# Side-chain changes in a minibinder against a DUF4258 domain-containing protein

Target, a DUF4258 domain-containing protein from Paenibacillaceae: MRKDGVSINQLEREAILKFVDGNFTFTQECLSGMLKQGLSRANVMESLANGDIAEYVLDGNKNRILVKSRMKFHGRSVLVTLQLKSREIIVTQFEDSYAPPIDSGSKIDILKNLKKYA

Starting minibinder, 70 residues: MRVTRIRPDDEFDQLELVDDRGREFIVIVAVIDGRVVLHLANPDVTPRERRDALRAARAIVRLMRRLRAQ

Here is the predicted structure of the unmutated complex.
Amino acid sequence: MRKDGVSINQLEREAILKFVDGNFTFTQECLSGMLKQGLSRANVMESLANGDIAEYVLDGNKNRILVKSRMKFHGRSVLVTLQLKSREIIVTQFEDSYAPPIDSGSKIDILKNLKKYA
Amino acid sequence: MRVTRIRPDDEFDQLELVDDRGREFIVIVAVIDGRVVLHLANPDVTPRERRDALRAARAIVRLMRRLRAQ
Repeated sequence: MRKDGVSINQLEREAILKFVDGNFTFTQECLSGMLKQGLSRANVMESLANGDIAEYVLDGNKNRILVKSRMKFHGRSVLVTLQLKSREIIVTQFEDSYAPPIDSGSKIDILKNLKKYA
Repeated sequence: MRVTRIRPDDEFDQLELVDDRGREFIVIVAVIDGRVVLHLANPDVTPRERRDALRAARAIVRLMRRLRAQ
């Protein structure tokens, strides 16, 4: 067993399952939030079908994937949160409303620091 | 120490880690000139914390690269 708490093979399989087996159910909280934000089920399905994985959240039995839409809805990108084991769509929100727990800082500064160590 | 989040990007990946006491760490990973470069972004970490964070990050990076080499 890996001491790091997650297997990469498991992470890759969960990502692949998102793209191959798309039979997910919306939670009531997700539907309520979509209504308040003017987002339809069609907007979410477009985001999942054609979007990119923005984030993997490793949380034991509650592993989640955040998918970022490529299309804009109301001029904004959408994030859709999938909970993999339960096969639920649990959050749908505009990306600009999402505050990740840790700020990575300026992309320009990050790349500058990385090249310094290359 | 364990990886809790992976945030891919066009030019680098950001890995978020947490230790047994709940302290959070960030490791930035990129391939520059064919080399994997890891940067622990936290200031003021102990040598043990640095070693453990980079070890955990390298393990995930190594496995991800192996899986994508098909």

The site had several parts. The binder's first strand paired with the target's edge strand, Ala54 to Leu58. The binder's sheet covered the target's loop around Ile102 and a helical face running from Lys107 to Ala118, while the binder's helix met the target's Ile8, Asn9 and Glu12.

Every structure and binding outcome here was computed, and nothing was measured. Each round was compared with the parent, the best design up to that point.

## The edge strand and the helical face

Round 1 combined p.Arg2Glu and p.Arg7Tyr, and predicted binding was essentially unchanged. Binder position 2 had no steady contact in either form. Tyr7 lay against the target's Glu55, as arginine had, and also reached Pro100 and Pro101. As the pose shifted, binder Gln14 met target Ile102, but binder Arg5 lost its hydrogen bond to target Tyr98. These changes may have offset each other, and the parent was kept.

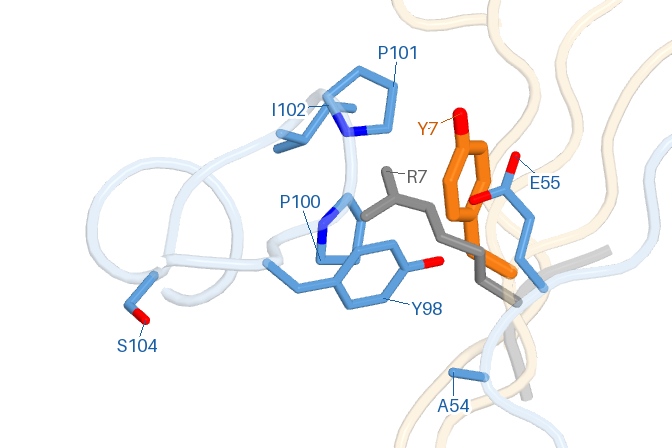
The p.Arg7Tyr mutation near target Glu55, Pro100 and Pro101, with the old side chain gray, the new one orange and target residues blue. Only one of the repeated predictions is pictured each time, with dashes for its possible hydrogen bonds; the text goes by what most predictions agree on, which may be fewer bonds.

In round 2, p.Ile28Thr caused a large predicted loss and was discarded. The binder's isoleucine had rested on the target's Ile110 and Leu114, whereas the variant could not be placed with confidence. Threonine is smaller and carries a hydroxyl, which probably suited this nonpolar patch poorly.

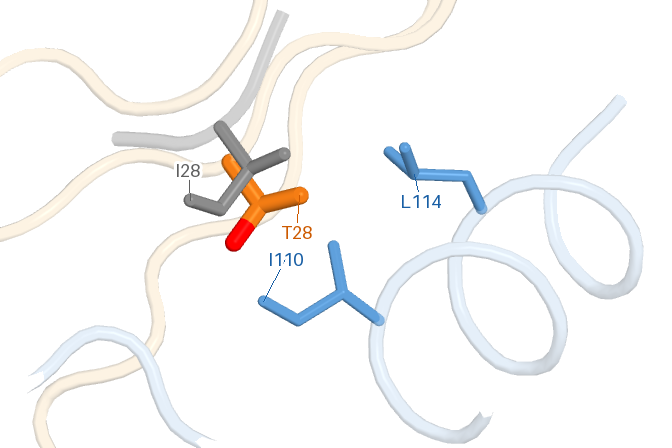
The p.Ile28Thr variant laid onto the parent's pose, beside target Ile110 and Leu114.

Round 3 introduced p.Pro8Leu and p.Leu67Met, for a large predicted gain. Binder Pro8 had touched the target's Ala54 and Tyr56. Leucine contacted Ile53 and Ala54 instead and formed a backbone hydrogen bond with Ala54. Proline lacks a backbone NH, so replacing it plausibly extended the strand pairing. The pose also shifted: binder residue 67 moved from target Ile8, Asn9 and Glu12 to Tyr56, and binder Met64 left target Ile8. Neither mutation was tested alone, and both entered the new parent.

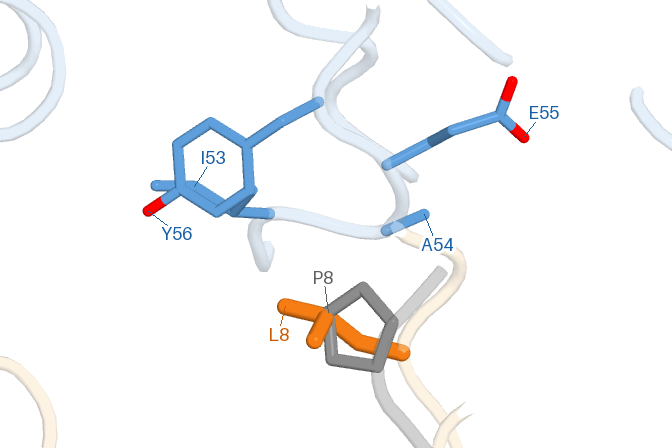
The p.Pro8Leu mutation beside target Ile53, Ala54 and Tyr56.

The pair in round 4, p.Thr4Ile and p.Val37Ala, was computed to be unfavorable and was dropped. Binder position 4 kept its backbone hydrogen bond to target Leu58, and Ala37 settled against target Leu114 and Ala118, which valine had only grazed. Binder Glu11 lost target Leu111, while binder His39 and Met67 gained target Asn113 and Glu12, respectively. This mixed exchange did not explain the result.

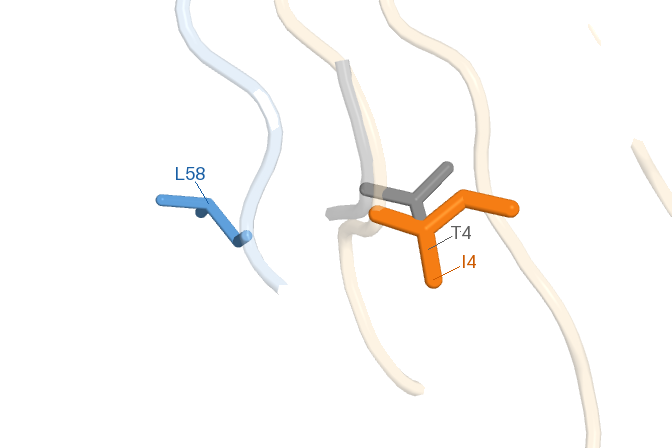
The p.Thr4Ile mutation next to target Leu58.

## The binder's helix and the target's loop

With p.Leu63Ala in round 5, predicted binding was reduced, so leucine stayed. From the binder's helix, it had reached the target's Ile8, Leu11 and Glu12, while alanine made no lasting contact. A methyl group was apparently too short to cover this partly nonpolar surface.

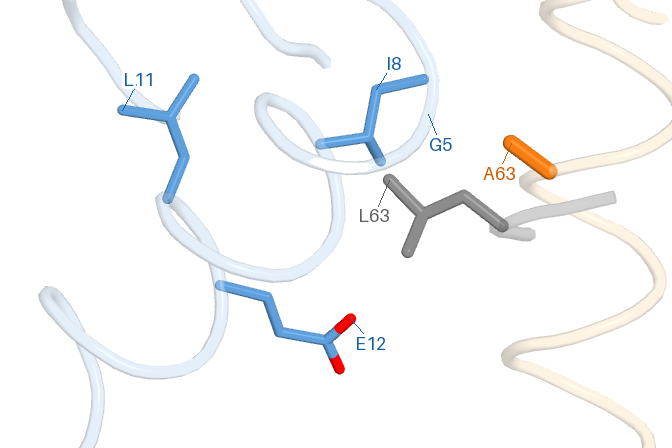
The p.Leu63Ala mutation facing target Ile8, Leu11 and Glu12.

Round 6 tested p.Ile26Arg, which gave a predicted loss and was not kept. The isoleucine, in the binder's third strand, had lain against target Ile102. Arginine touched target Asp103 instead, without a salt bridge. Proximity to an acidic residue seemingly did not repay the lost hydrophobic contact.

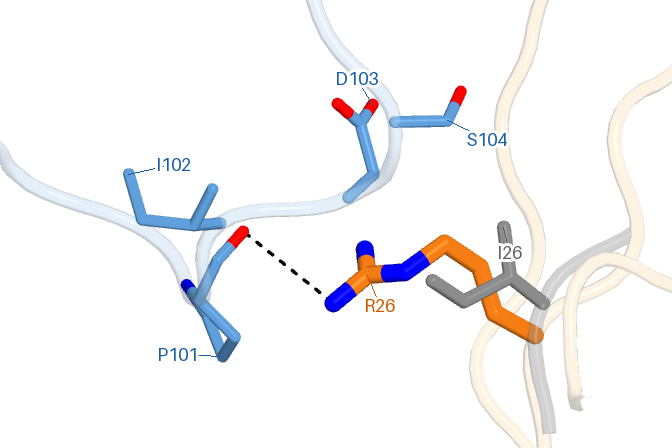
The p.Ile26Arg mutation beside target Ile102 and Asp103.

In round 7, p.Arg7Ser with p.Ala30Val was computed to be strongly unfavorable, and the parent stood. No reliable complex emerged. In the parent, binder Arg7 had formed a salt bridge with target Glu55, touched Pro100 and hydrogen-bonded to the backbone of Ile102, a span too long for serine. Valine may also have crowded position 30, where alanine had just brushed target Leu114.

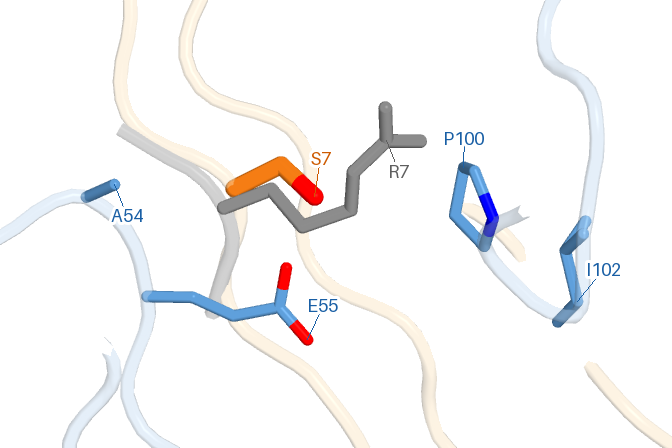
The p.Arg7Ser mutation laid onto the parent's pose, near target Glu55, Pro100 and Ile102.

## The sheet and its neighboring strand

Round 8 made the single mutation p.Phe12Gln, and a large predicted loss ruled it out. The phenyl ring, on the binder's second strand, had nestled against the target's Lys107, Ile110 and Leu111. With glutamine the binder's position became uncertain, suggesting that a flexible polar amide could not replace a broad nonpolar surface.

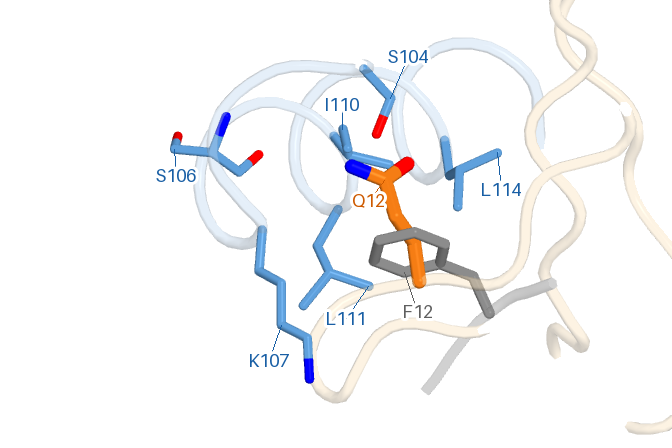
The p.Phe12Gln variant laid onto the parent's pose, facing target Lys107, Ile110 and Leu111.

Round 9 brought together p.Arg5Leu, p.Ile6Tyr and p.Arg7Glu. Predicted binding was sharply reduced, and all were discarded. Both binder arginines had formed salt bridges with target Glu55, while binder Ile6 had met target Tyr56 through side chain and backbone. The variant had no dependable pose. Replacing those positive charges with a neutral and a negative residue probably disfavored the approach to Glu55, though the tyrosine could also have contributed.

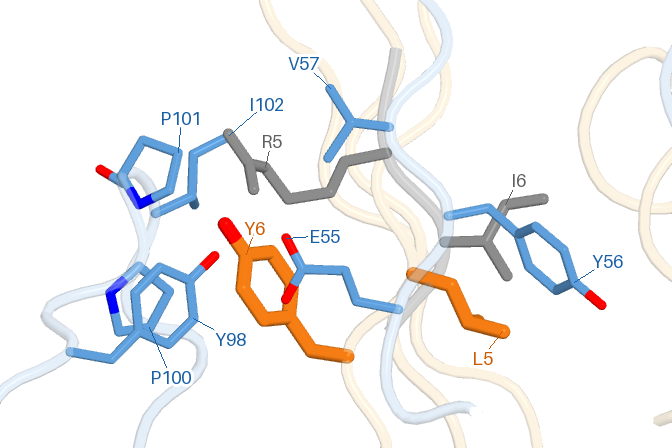
The p.Arg5Leu and p.Ile6Tyr mutations laid onto the parent's pose, near target Glu55, Tyr56 and Tyr98.

For round 10, p.Arg2Leu, p.Glu16Gln and p.Val37Ala together produced a large predicted loss and were set aside. The variant could not be docked convincingly. Binder Arg2 had lacked a steady partner, Glu16 had touched target Ile102, and Val37 had only skimmed target Leu114 and Ala118. Such modest contacts offered no clear explanation.

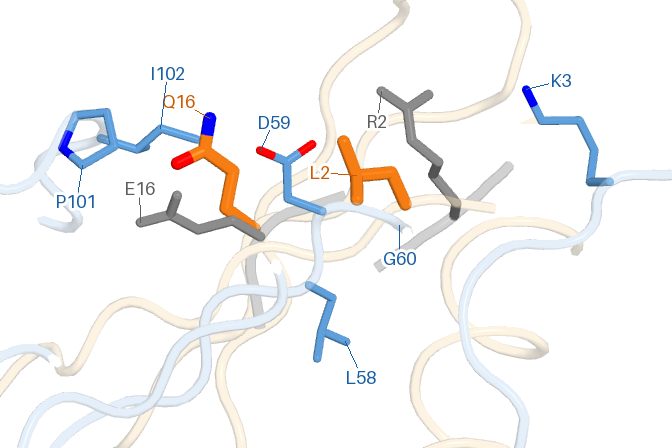
The p.Arg2Leu and p.Glu16Gln mutations laid onto the parent's pose, with target Leu58, Pro101 and Ile102.

In round 11, p.Ile28Phe gave a predicted gain and was carried forward. The ring preserved the contacts with target Ile110 and Leu114 and extended to Ser104. Nearby, binder Phe12 and Val37 engaged target Leu114, and binder His39 met target Asn113. Together with the threonine result, this suggested that position 28 benefited from a larger hydrophobic side chain filling the space beside the target's helix.

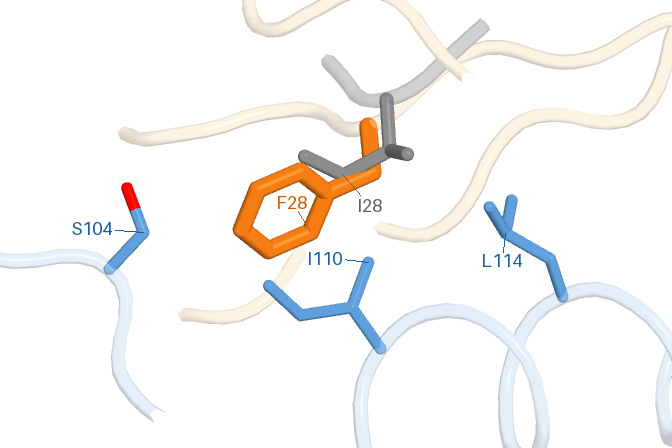
The p.Ile28Phe mutation beside target Ser104, Ile110 and Leu114.

Round 12 paired p.Thr4Asp with p.Gln14His. The combination was computed to be highly unfavorable and was not retained. Binder Thr4 had shared a backbone hydrogen bond with target Leu58, and binder Gln14 had hydrogen-bonded to target Ser104. The variant's placement was unreliable. Aspartate favors strands less than threonine does, and histidine may have missed the serine, so either could have been responsible.

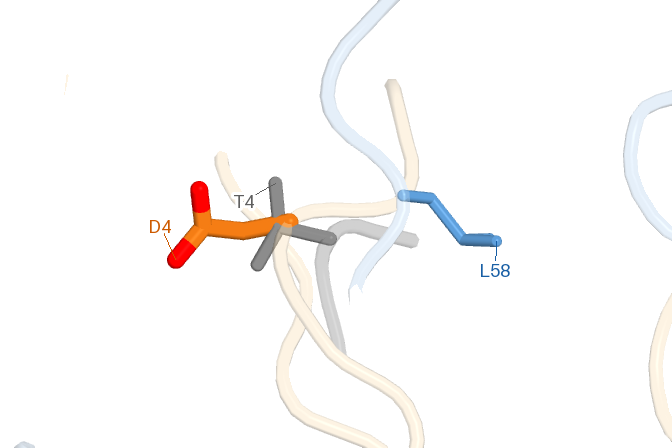
The p.Thr4Asp mutation laid onto the parent's pose, next to target Leu58.

After p.Ile6Leu and p.Phe12Leu in round 13, predicted binding was greatly reduced, leaving the parent in place. The binder adopted a different pose. Its residue 6 lost both backbone pairing and side-chain contact with target Tyr56 and merely grazed Leu111. Binder Leu12 held none of the ring's contacts with target Lys107, Ile110, Leu111 and Leu114. Both replacements were hydrophobic, so shape probably mattered at one or both positions.

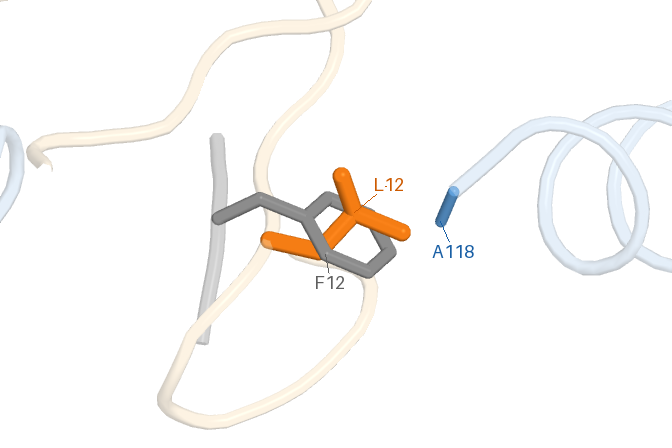
The p.Phe12Leu mutation, with the old binder laid onto the new pose and target Ala118 drawn.

## Charge and shape along the paired strands

The mutations of round 14 were p.Thr4Leu, p.Leu8Arg and p.Glu16Lys, and they were dropped after a large predicted loss. The backbone hydrogen bonds to target Leu58 and Ala54 survived. Binder residue 8 traded target Ile53 for Tyr56, and binder Lys16 touched target Pro101 as well as Ile102. However, binder Arg5 no longer nestled against target Glu55, and binder Gln14 lost its bond to target Ser104. The added positive charges may have disturbed these neighbors.

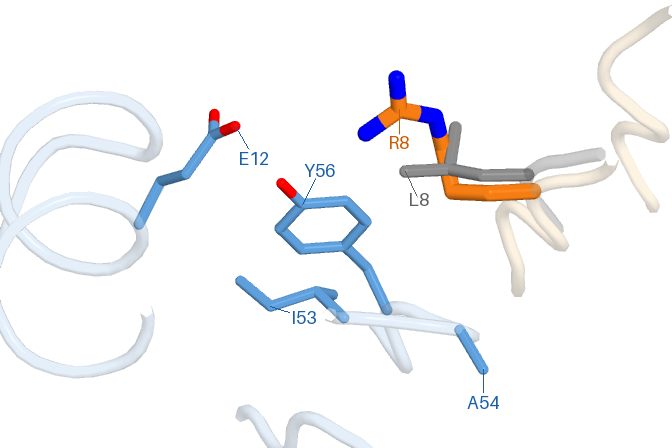
The p.Leu8Arg mutation near target Ile53, Ala54 and Tyr56.

Round 15 applied p.Val3Thr and p.Arg5Ser. Predicted binding was heavily reduced, and neither was kept. Binder Val3 had leaned on target Leu58. Binder Arg5 had lain along target Val57 and Pro101, with a salt bridge to Glu55 and a hydrogen bond to Tyr98. The variant yielded no trustworthy pose, plausibly because serine lacked that reach and charge, although the more polar threonine may have added to the effect.

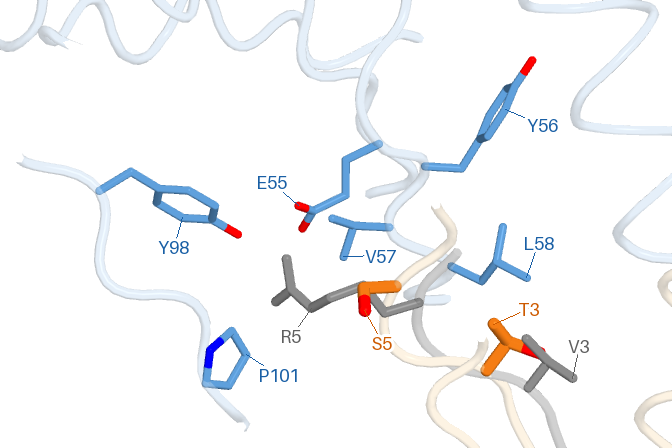
The p.Arg5Ser and p.Val3Thr mutations laid onto the parent's pose, near target Glu55, Leu58 and Tyr98.

In round 16, p.Arg7Asp, p.Leu8Tyr and p.Asp10Glu led to a large predicted loss, so the parent was retained. The binding arrangement became uncertain. Aspartate put a negative charge where binder Arg7 had paired with target Glu55, making repulsion a reasonable guess. Tyrosine also added bulk where binder Leu8 had met target Ile53 and Ala54. Binder Asp10, in a loop, had made no steady contact.

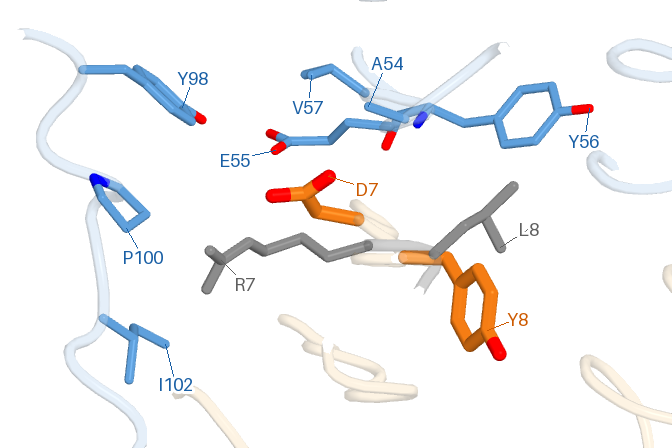
The p.Arg7Asp and p.Leu8Tyr mutations laid onto the parent's pose, near target Ala54, Glu55 and Pro100.

## The fourth strand and the interface margins

Round 17 combined p.Leu38Ile, p.His39Leu and p.Met64Leu. The set was computed to be favorable and formed the new parent. Binder Leu39 retained histidine's contacts with target Asn113 and Tyr117 and added Leu114. Binder residues 38 and 64 gave up faint contacts with target Leu114 and Tyr56, respectively, and binder Leu8 lost target Ile53. Better nonpolar coverage by Leu39 was a plausible cause, but it was not tested separately.

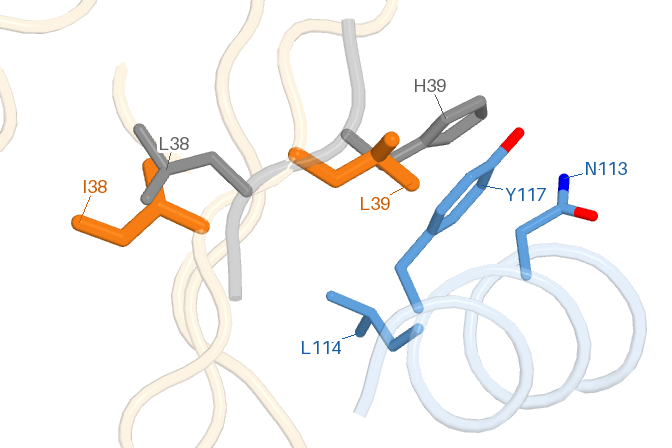
The p.His39Leu and p.Leu38Ile mutations beside target Asn113, Leu114 and Tyr117.

Round 18 introduced p.Ile6Phe and p.Val37Ile, which gave a large predicted loss and were discarded. Binder Phe6 kept the backbone bond and side-chain contact with target Tyr56 but lost isoleucine's contact with target Ile8. Binder Ile37 touched target Leu114, Tyr117 and Ala118, just as valine had. The extra bulk may have fitted poorly, but the contacts did not account for so large an effect.

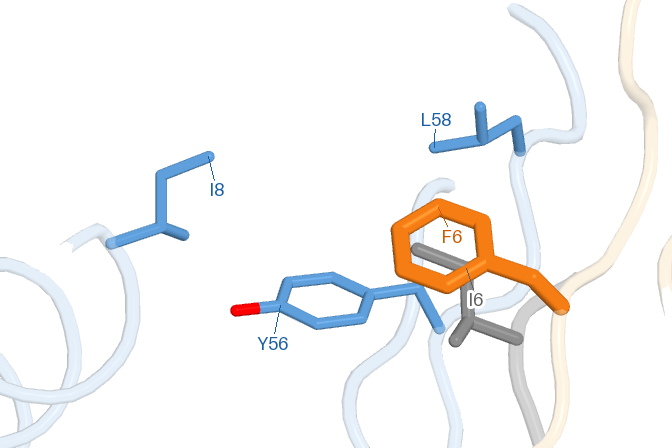
The p.Ile6Phe mutation near target Ile8, Tyr56 and Leu58.

## The interface as a whole

The best design came from round 17 and carried p.Pro8Leu, p.Ile28Phe, p.Leu38Ile, p.His39Leu, p.Met64Leu and p.Leu67Met. Its interface was confidently modelled, and its predicted binding was greatly improved over the start.

Final minibinder: MRVTRIRLDDEFDQLELVDDRGREFIVFVAVIDGRVVILLANPDVTPRERRDALRAARAIVRLLRRMRAQ

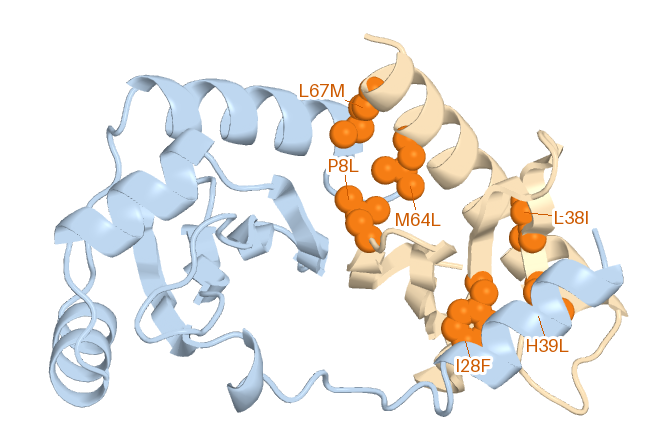
The whole final complex, with the target pale blue, the binder pale orange and side chains that differ from the start as orange spheres.

Along the target's edge strand, the predictions favored backbone pairing from binder positions 4, 6 and 8 to target Leu58, Tyr56 and Ala54, with isoleucine at 6 and leucine rather than proline at 8. They also favored binder arginines at 5 and 7 beside target Glu55, although tyrosine at 7 was tolerated in the starting design. Variants with short or acidic residues at 7, or without Arg5, fared poorly, always alongside other mutations.

Against the target's Ile110, Leu111 and Leu114, the predictions favored phenylalanine at binder positions 12 and 28, bordered by Val37 and Leu39. At the margins they favored nonpolar side chains with enough reach: binder Ile26 on target Ile102, and binder Leu63 on target Ile8. The changes most clearly to avoid, because each was tested alone, were polar residues at binder positions 12 and 28, arginine at 26 and shortening to alanine at 63.